Side-chain changes in a nanobody directed at a Pandoraea AbrB family regulator

A tryptophan on a beta strand was the most distinctive residue of the site examined on this target, an AbrB family transcriptional regulator from Pandoraea. Nearby lay a polar loop and a helix bearing both hydrophobic and acidic side chains. The binder was a 118-residue nanobody. All structures and outcomes were computed, and none was confirmed by experiment.

Target sequence, possibly a single domain: MMAVRSLSNTGDFMSSLKFVHRGCAVDIEIRARTMLWDITIEITPFDGVELITPFGPRKLKWPRTQEFAVLQNALVDEVCEAIDRRLVGG

Starting binder: QVQLVESGGGLVQPGGSLRLSCVDSRSSSGYRIMNWYRQAPGKERELVAALQLGGSTAYADSVKGRFTISRDNAKNTVYLQMRDLKPEDTAVYYCNLQGRVFSDDTPWGQGTQVTVSS

Predicted structure:
């Protein structure tokens, strides 16, 4: 699992998290806003990996109720769980 | 279809209080984040308060110390307690419930009007 964090000259916080889970490449981008995290999730299965339902690009807004590390861990857990539930042949 | 029903709005004088309620009419569950947004005429809808399962909250700076979001788990109802209301709080208020990351987005309800006028 590879996490990259950066700050722009304007002070915008952005984090990029890339990893592989059960044959799926996962790319999560998180951008800080005043009250929200803007989150983009892309999941790309490798050749030979079949999903019951394909993942489309996912964008969501997550309120800033918790620290970034807690958000990041929750996102990783939920993405991995979603992949597990959609894999054909388990 | 999931339908959110907001209620509890009304006309109130500055300094007054209101408690808004939000009920999911289909009694669904599994929400992890409960939000209140508001939209004043000619402005974009803005997040006002959020409550995550586990109790963590976030509030817009303009309402901190005056508004409190809460949930009654037994009634599957989300509340927004508003105190010390000001004319700038005038808006239609909407609740929004978020489930798992890949769950379908919950459609907006009709909202409930809050009008604060002297």

Residues were numbered sequentially along each chain, without an antibody numbering scheme. Every change was made in the binder, and each candidate was built on and compared with the baseline, the best design up to that point.

The first candidate carried p.Gln52Ser in CDR2, where the glutamine had hydrogen-bonded to Thr65 and Gln66 of the target loop. In this binder, the change had little predicted effect on binding. Serine only grazed Thr65, while binder Gln98 gained packing against target Trp62. The glutamine's hydrogen bonds appeared dispensable.

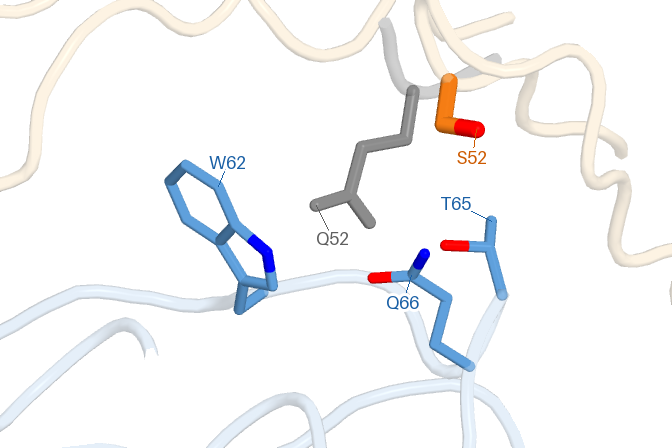
p.Gln52Ser is shown with target Trp62, Thr65 and Gln66, with the old side chain in gray, the new one in orange and target residues in blue. The close-ups each come from a single predicted structure, whose polar contacts are dashed; the description keeps to bonds found in a majority of the models.

The next candidate combined p.Ile33Thr in CDR1 with p.Tyr59Arg in CDR2. The isoleucine had rested on target Trp62 and Pro63, and the tyrosine had brushed target Met35. The modelled affinity was on par with the baseline. Threonine retained only Pro63, and arginine remained peripheral. New packing elsewhere, including binder Gln98 against Trp62, may have offset the losses.

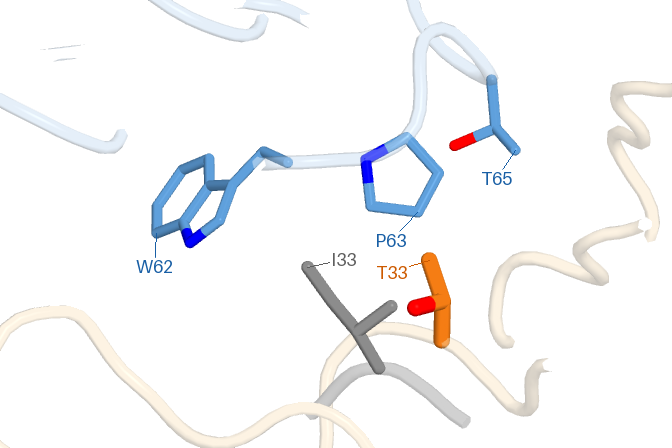
p.Ile33Thr is shown with target Trp62, Pro63 and Thr65.

In CDR3, p.Val101Pro was paired with p.Phe102Trp. The valine had packed against target Leu60, Trp62 and Glu78, with backbone hydrogen bonds to Arg58 and Glu78. The phenylalanine had sat among target Ile41, Ile43, Phe55, Arg58, Val79 and Ala82. Predicted binding stayed level. Both replacements kept their packing partners, although proline, which has no amide hydrogen, lost the bond to Glu78. This largely hydrophobic pocket seemed to have room for a bigger ring.

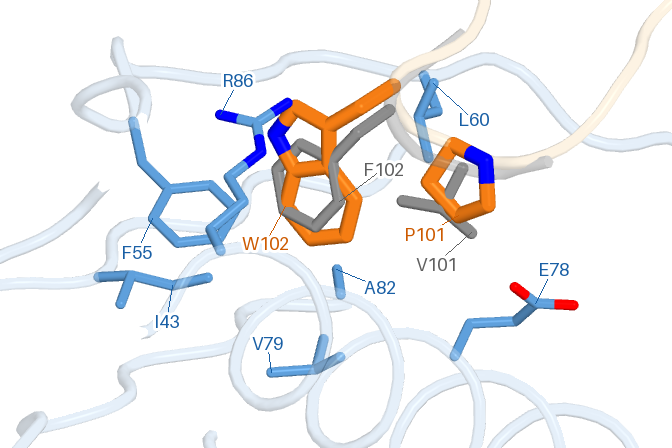
p.Phe102Trp and p.Val101Pro are shown with target Ile43, Phe55, Leu60, Glu78, Val79, Ala82 and Arg86.

The same pocket-facing residues were then replaced through p.Val101Asn and p.Phe102Asn. The expected affinity fell sharply. Asn101 exchanged the valine's contacts for a hydrogen bond to target Arg85, and Asn102 packed only against target Arg58 and Leu60. Small polar amides were probably poor substitutes for hydrophobic side chains here, though their separate effects were unresolved.

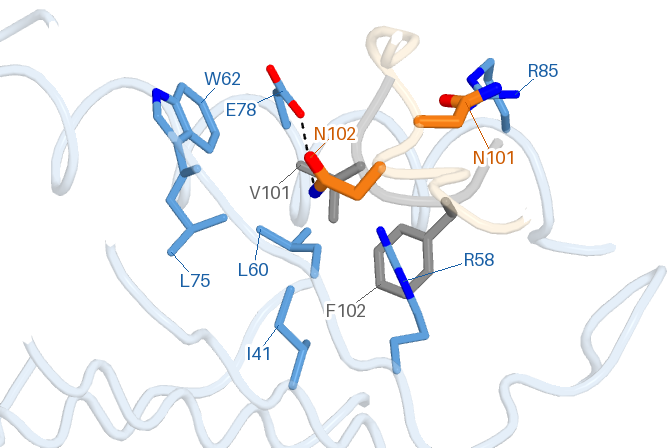
p.Phe102Asn and p.Val101Asn are shown with target Ile41, Arg58, Leu60, Trp62, Leu75, Glu78 and Arg85.

Another candidate carried p.Val101Ile alone, lengthening the side chain that lay against target Leu60, Trp62 and Glu78. The resulting complex was predicted to be about as tight as before. Isoleucine preserved the valine's contacts and also reached target Leu75, suggesting that an extra methylene fitted but added little.

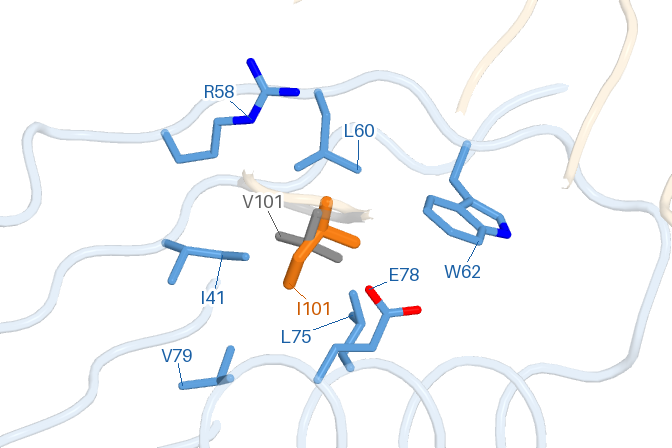
p.Val101Ile is shown with target Ile41, Arg58, Leu60, Trp62, Leu75, Glu78 and Val79.

The change p.Thr57Pro replaced a CDR2 residue that had only skimmed target Thr65. Its introduction impaired predicted binding. Proline made no stable target contact, and its binder neighbours Ser56 and Ala58 both lost their packing against Thr65. The threonine may therefore have helped to shape this segment, a role that a proline, with its constrained backbone, could not fill.

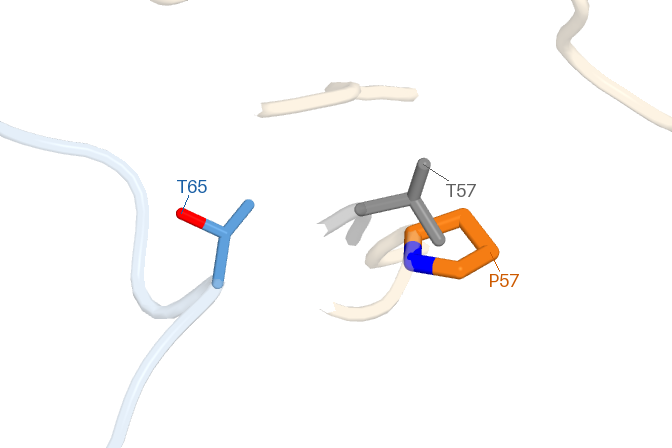
p.Thr57Pro is shown with target Thr65.

With p.Tyr59Phe, the hydroxyl was removed from the ring that brushed target Met35. The candidate was predicted to match the baseline. Phenylalanine touched Met35 just as lightly, so the hydroxyl probably contributed little.

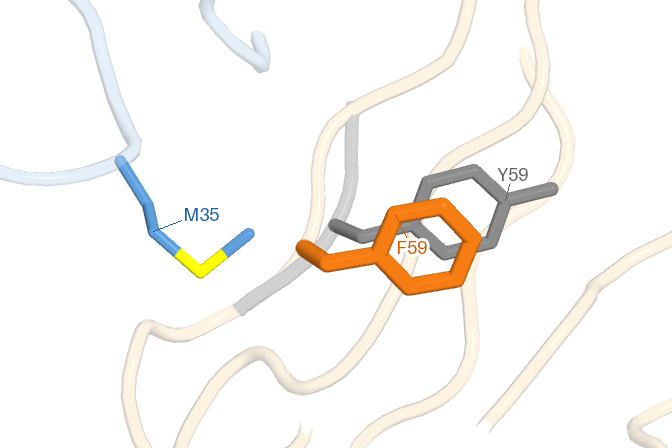
p.Tyr59Phe is shown with target Met35.

Next, p.Ile33Pro was combined with p.Ser56Gly. The isoleucine had covered target Trp62 and Pro63, and the CDR2 serine had packed against target Thr65. Modelled binding dropped far below the baseline. Pro33 had no lasting target contact, and Gly56 scarcely reached Thr65. Binder Arg32 also lost its salt bridge to target Glu78, and binder Gln52 its hydrogen bond to Thr65. Such widespread losses suggested a disturbance of both CDR1 and CDR2, although this candidate could not separate the changes.

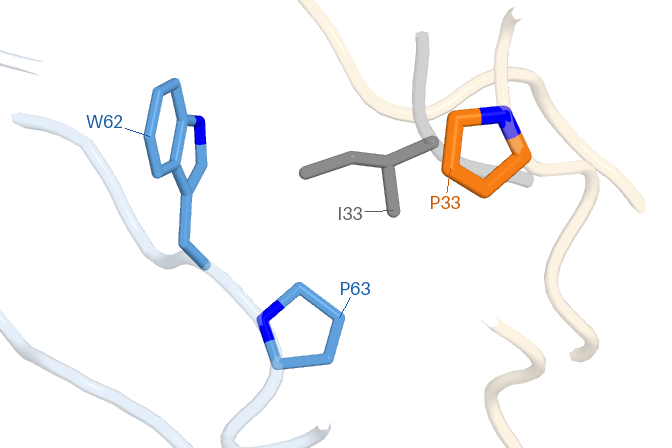
p.Ile33Pro is shown with target Trp62 and Pro63.

The change p.Tyr59His put a smaller, more polar ring in place of the tyrosine near target Met35. The computed affinity was essentially unchanged. Histidine made the same glancing contact, as arginine and phenylalanine had, consistent with a tolerant position at the rim.

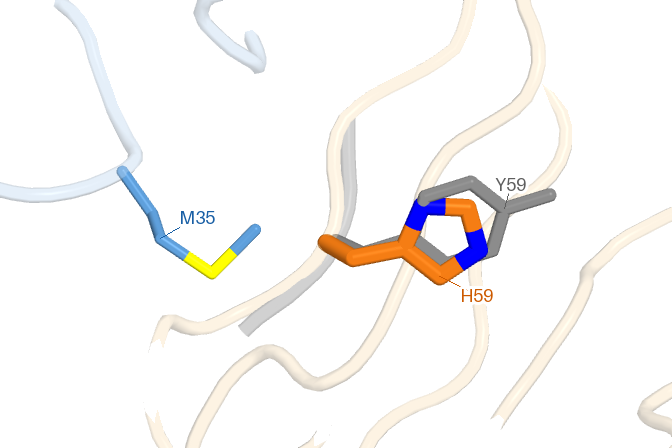
p.Tyr59His is shown with target Met35.

The adjacent changes p.Ser56Ile and p.Thr57Asp replaced residues that had, respectively, packed against and skimmed target Thr65. Together they gave a weaker predicted complex. Ile56 kept the packing and added a backbone hydrogen bond with Thr65, but Asp57 made no stable contact. Binder Ala58 left Thr65, and binder Gln52 lost its bond to target Gln66. The resemblance to p.Thr57Pro cast suspicion on position 57 without excluding the bulkier Ile56.

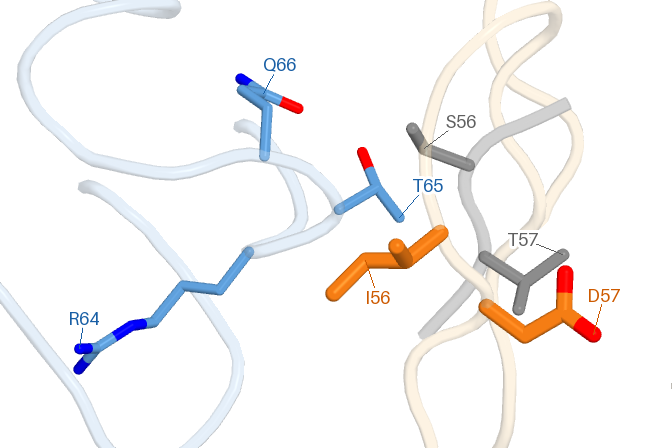
p.Ser56Ile and p.Thr57Asp are shown with target Arg64, Thr65 and Gln66.

In CDR1, p.Arg32Asn replaced the arginine that had formed a salt bridge with target Glu78. The change had no appreciable effect on predicted binding. The shorter, neutral asparagine made only slight contact with Glu78. The bridge was apparently worth little in this background, as is common for ion pairs that compete with water.

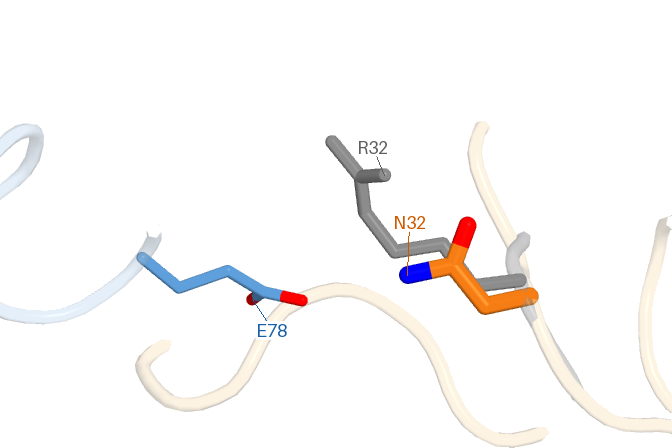
p.Arg32Asn is shown with target Glu78.

In CDR3, p.Arg100Gly removed the side chain that had formed a salt bridge with target Glu81. The candidate was predicted to bind more tightly and became the baseline. Glycine only grazed target Trp62 and Glu78, while the salt bridge to target Arg58 passed from binder Asp105 to Asp104. The contacts did not clearly explain the gain, but glycine's backbone freedom may have let the loop settle more comfortably.

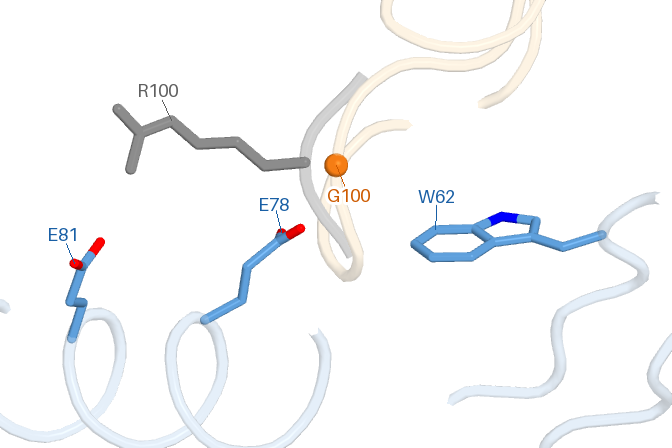
p.Arg100Gly is shown with target Trp62, Glu78 and Glu81.

With Gly100 carried forward, p.Val101Tyr was paired with p.Ser103Tyr. In this baseline the valine had packed against target Ile41, Leu60, Trp62 and Glu78, and the serine's backbone had bonded to target Arg58. Predicted binding declined. Tyr101 left Ile41 and extended along the target helix to Leu71, Ala74 and Leu75. Tyr103 kept the backbone bond, but binder Phe102 lost its packing against Arg58. Large rings on either side may have shifted the phenylalanine, and either could have been responsible.

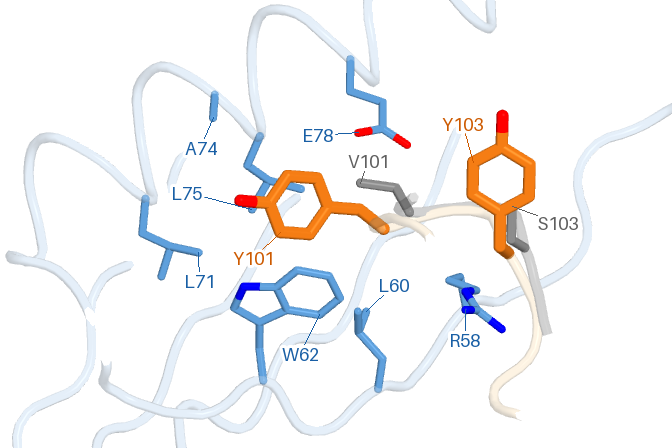
p.Val101Tyr and p.Ser103Tyr are shown with target Arg58, Leu60, Trp62, Leu71, Ala74, Leu75 and Glu78.

The change p.Ser56Gly was then made alone, removing the side chain that lay against target Thr65. The expected affinity held steady. Glycine formed a backbone hydrogen bond with Thr65, which perhaps compensated for the lost packing. This pointed to p.Ile33Pro as the likelier cause of the earlier large decline, although the baselines differed.

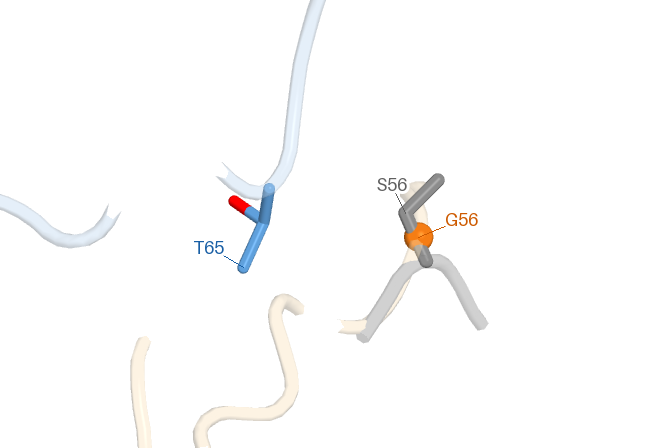
p.Ser56Gly is shown with target Thr65.

With p.Gly54Asp, a carboxylate was added at a CDR2 position that had lacked any stable target contact. The modelled complex was about as tight as the baseline. Aspartate hydrogen-bonded to target Gln66, and binder Ser56 gained a hydrogen bond to target Thr65. These bonds may merely have replaced similar ones to water.

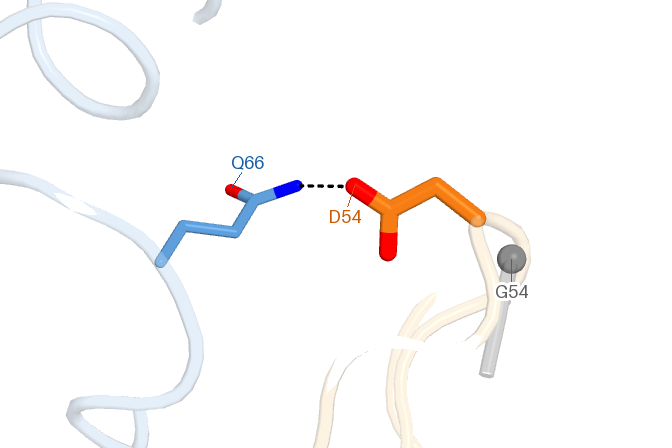
p.Gly54Asp is shown with target Gln66.

Another candidate combined p.Arg32His with p.Thr57Ser. The arginine had by now packed against target Trp62 as well as pairing with Glu78, and the threonine still skimmed target Thr65. The pair impaired predicted binding. Histidine made no stable contact, serine remained marginal, and binder Phe102 lost its packing against target Arg58. The arginine may have mattered more in this baseline. Alternatively, the threonine's branched side chain may have supported CDR2, since every candidate lacking it fared worse.

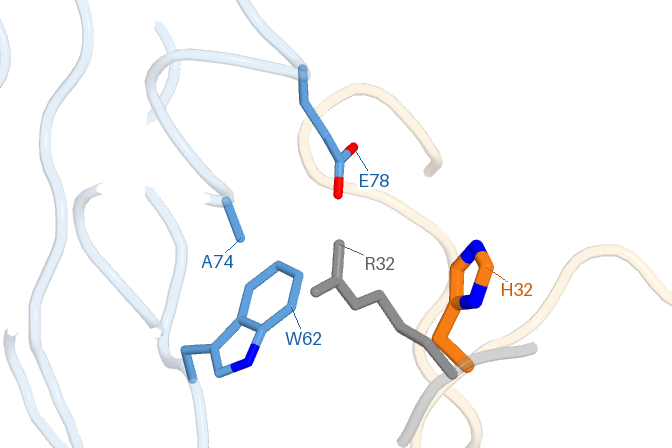
p.Arg32His is shown with target Trp62, Ala74 and Glu78.

In CDR3, p.Gln98Glu was combined with p.Ser103Trp. The glutamine had hydrogen-bonded to the backbone of target Lys61, and the serine's backbone to target Arg58. The candidate was predicted to bind far more weakly than the baseline. Glu98 packed against target Trp62 but lost the Lys61 bond, plausibly because a carboxylate cannot donate to a backbone carbonyl. Trp103 kept its backbone bond, while the Arg58 salt bridge reverted from binder Asp104 to Asp105. A poorly accommodated charge, bulk at position 103, or both could have caused the loss.

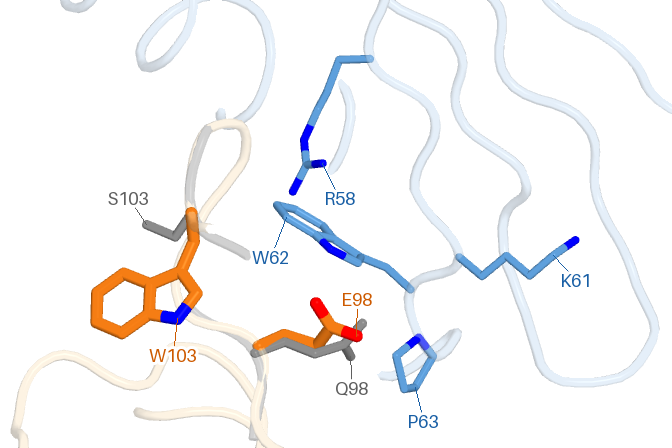
p.Gln98Glu and p.Ser103Trp are shown with target Arg58, Lys61, Trp62 and Pro63.

The change p.Ile33Tyr was paired with p.Val101Pro. The isoleucine had rested on target Trp62 and Pro63, and the valine against target Ile41, Leu60, Trp62 and Glu78. Predicted binding rose, and both changes were kept. Tyrosine preserved the isoleucine's packing and added a hydrogen bond to target Gln66. Proline packed against target Trp62, Leu75 and Glu78, retaining the backbone bond to Arg58 but not that to Glu78, and binder Phe102 regained target Ile41. The tyrosine's longer reach or the proline's rigidity may have helped, but neither change was tested alone.

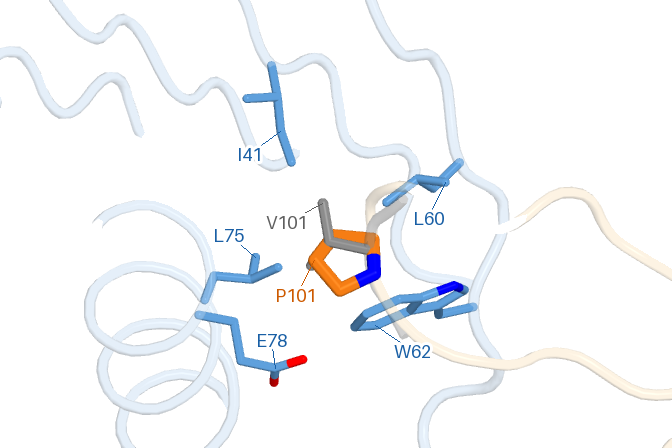
p.Val101Pro is shown with target Ile41, Leu60, Trp62, Leu75 and Glu78.

This candidate, carrying p.Ile33Tyr, p.Arg100Gly and p.Val101Pro, was the best overall. Its interface was modelled with confidence, and its predicted binding far exceeded that of the starting design.

Final binder: QVQLVESGGGLVQPGGSLRLSCVDSRSSSGYRYMNWYRQAPGKERELVAALQLGGSTAYADSVKGRFTISRDNAKNTVYLQMRDLKPEDTAVYYCNLQGGPFSDDTPWGQGTQVTVSS

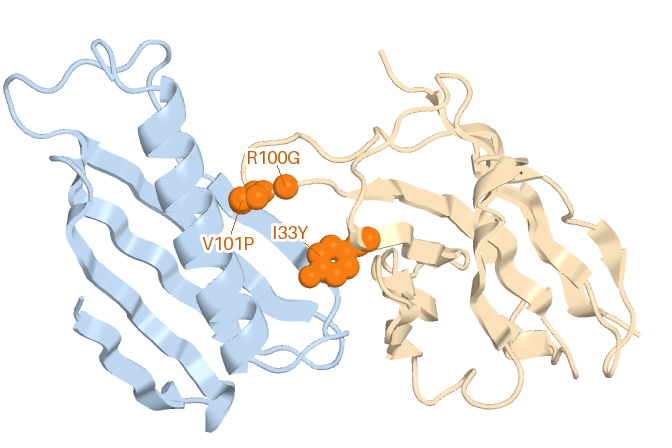
The whole final complex is shown with the target in pale blue, the binder in pale orange and the side chains that differ from the start as orange spheres.

Overall, the predictions favored a hydrophobic core supplied by CDR3: an aromatic ring at binder position 102 in the pocket around target Ile43, Phe55 and Val79, and a compact nonpolar residue at 101 beside target Trp62. They preferred glycine to arginine at 100. The best design covered target Trp62 and Pro63 with Tyr33, with framework Leu47 also against Pro63. It held the target strand through Gln98 and the backbones of 101 and 103, and paired Asp104 with target Arg58.

The predictions also favored keeping Thr57, whereas position 59 was permissive and hydrogen bonds gained or lost at 52 and 54 counted for little. They disfavored proline at 57 and, on evidence from paired changes only, proline at 33, histidine at 32, glutamate at 98, asparagines at 101 and 102, tyrosine at 101 and large aromatics at 103.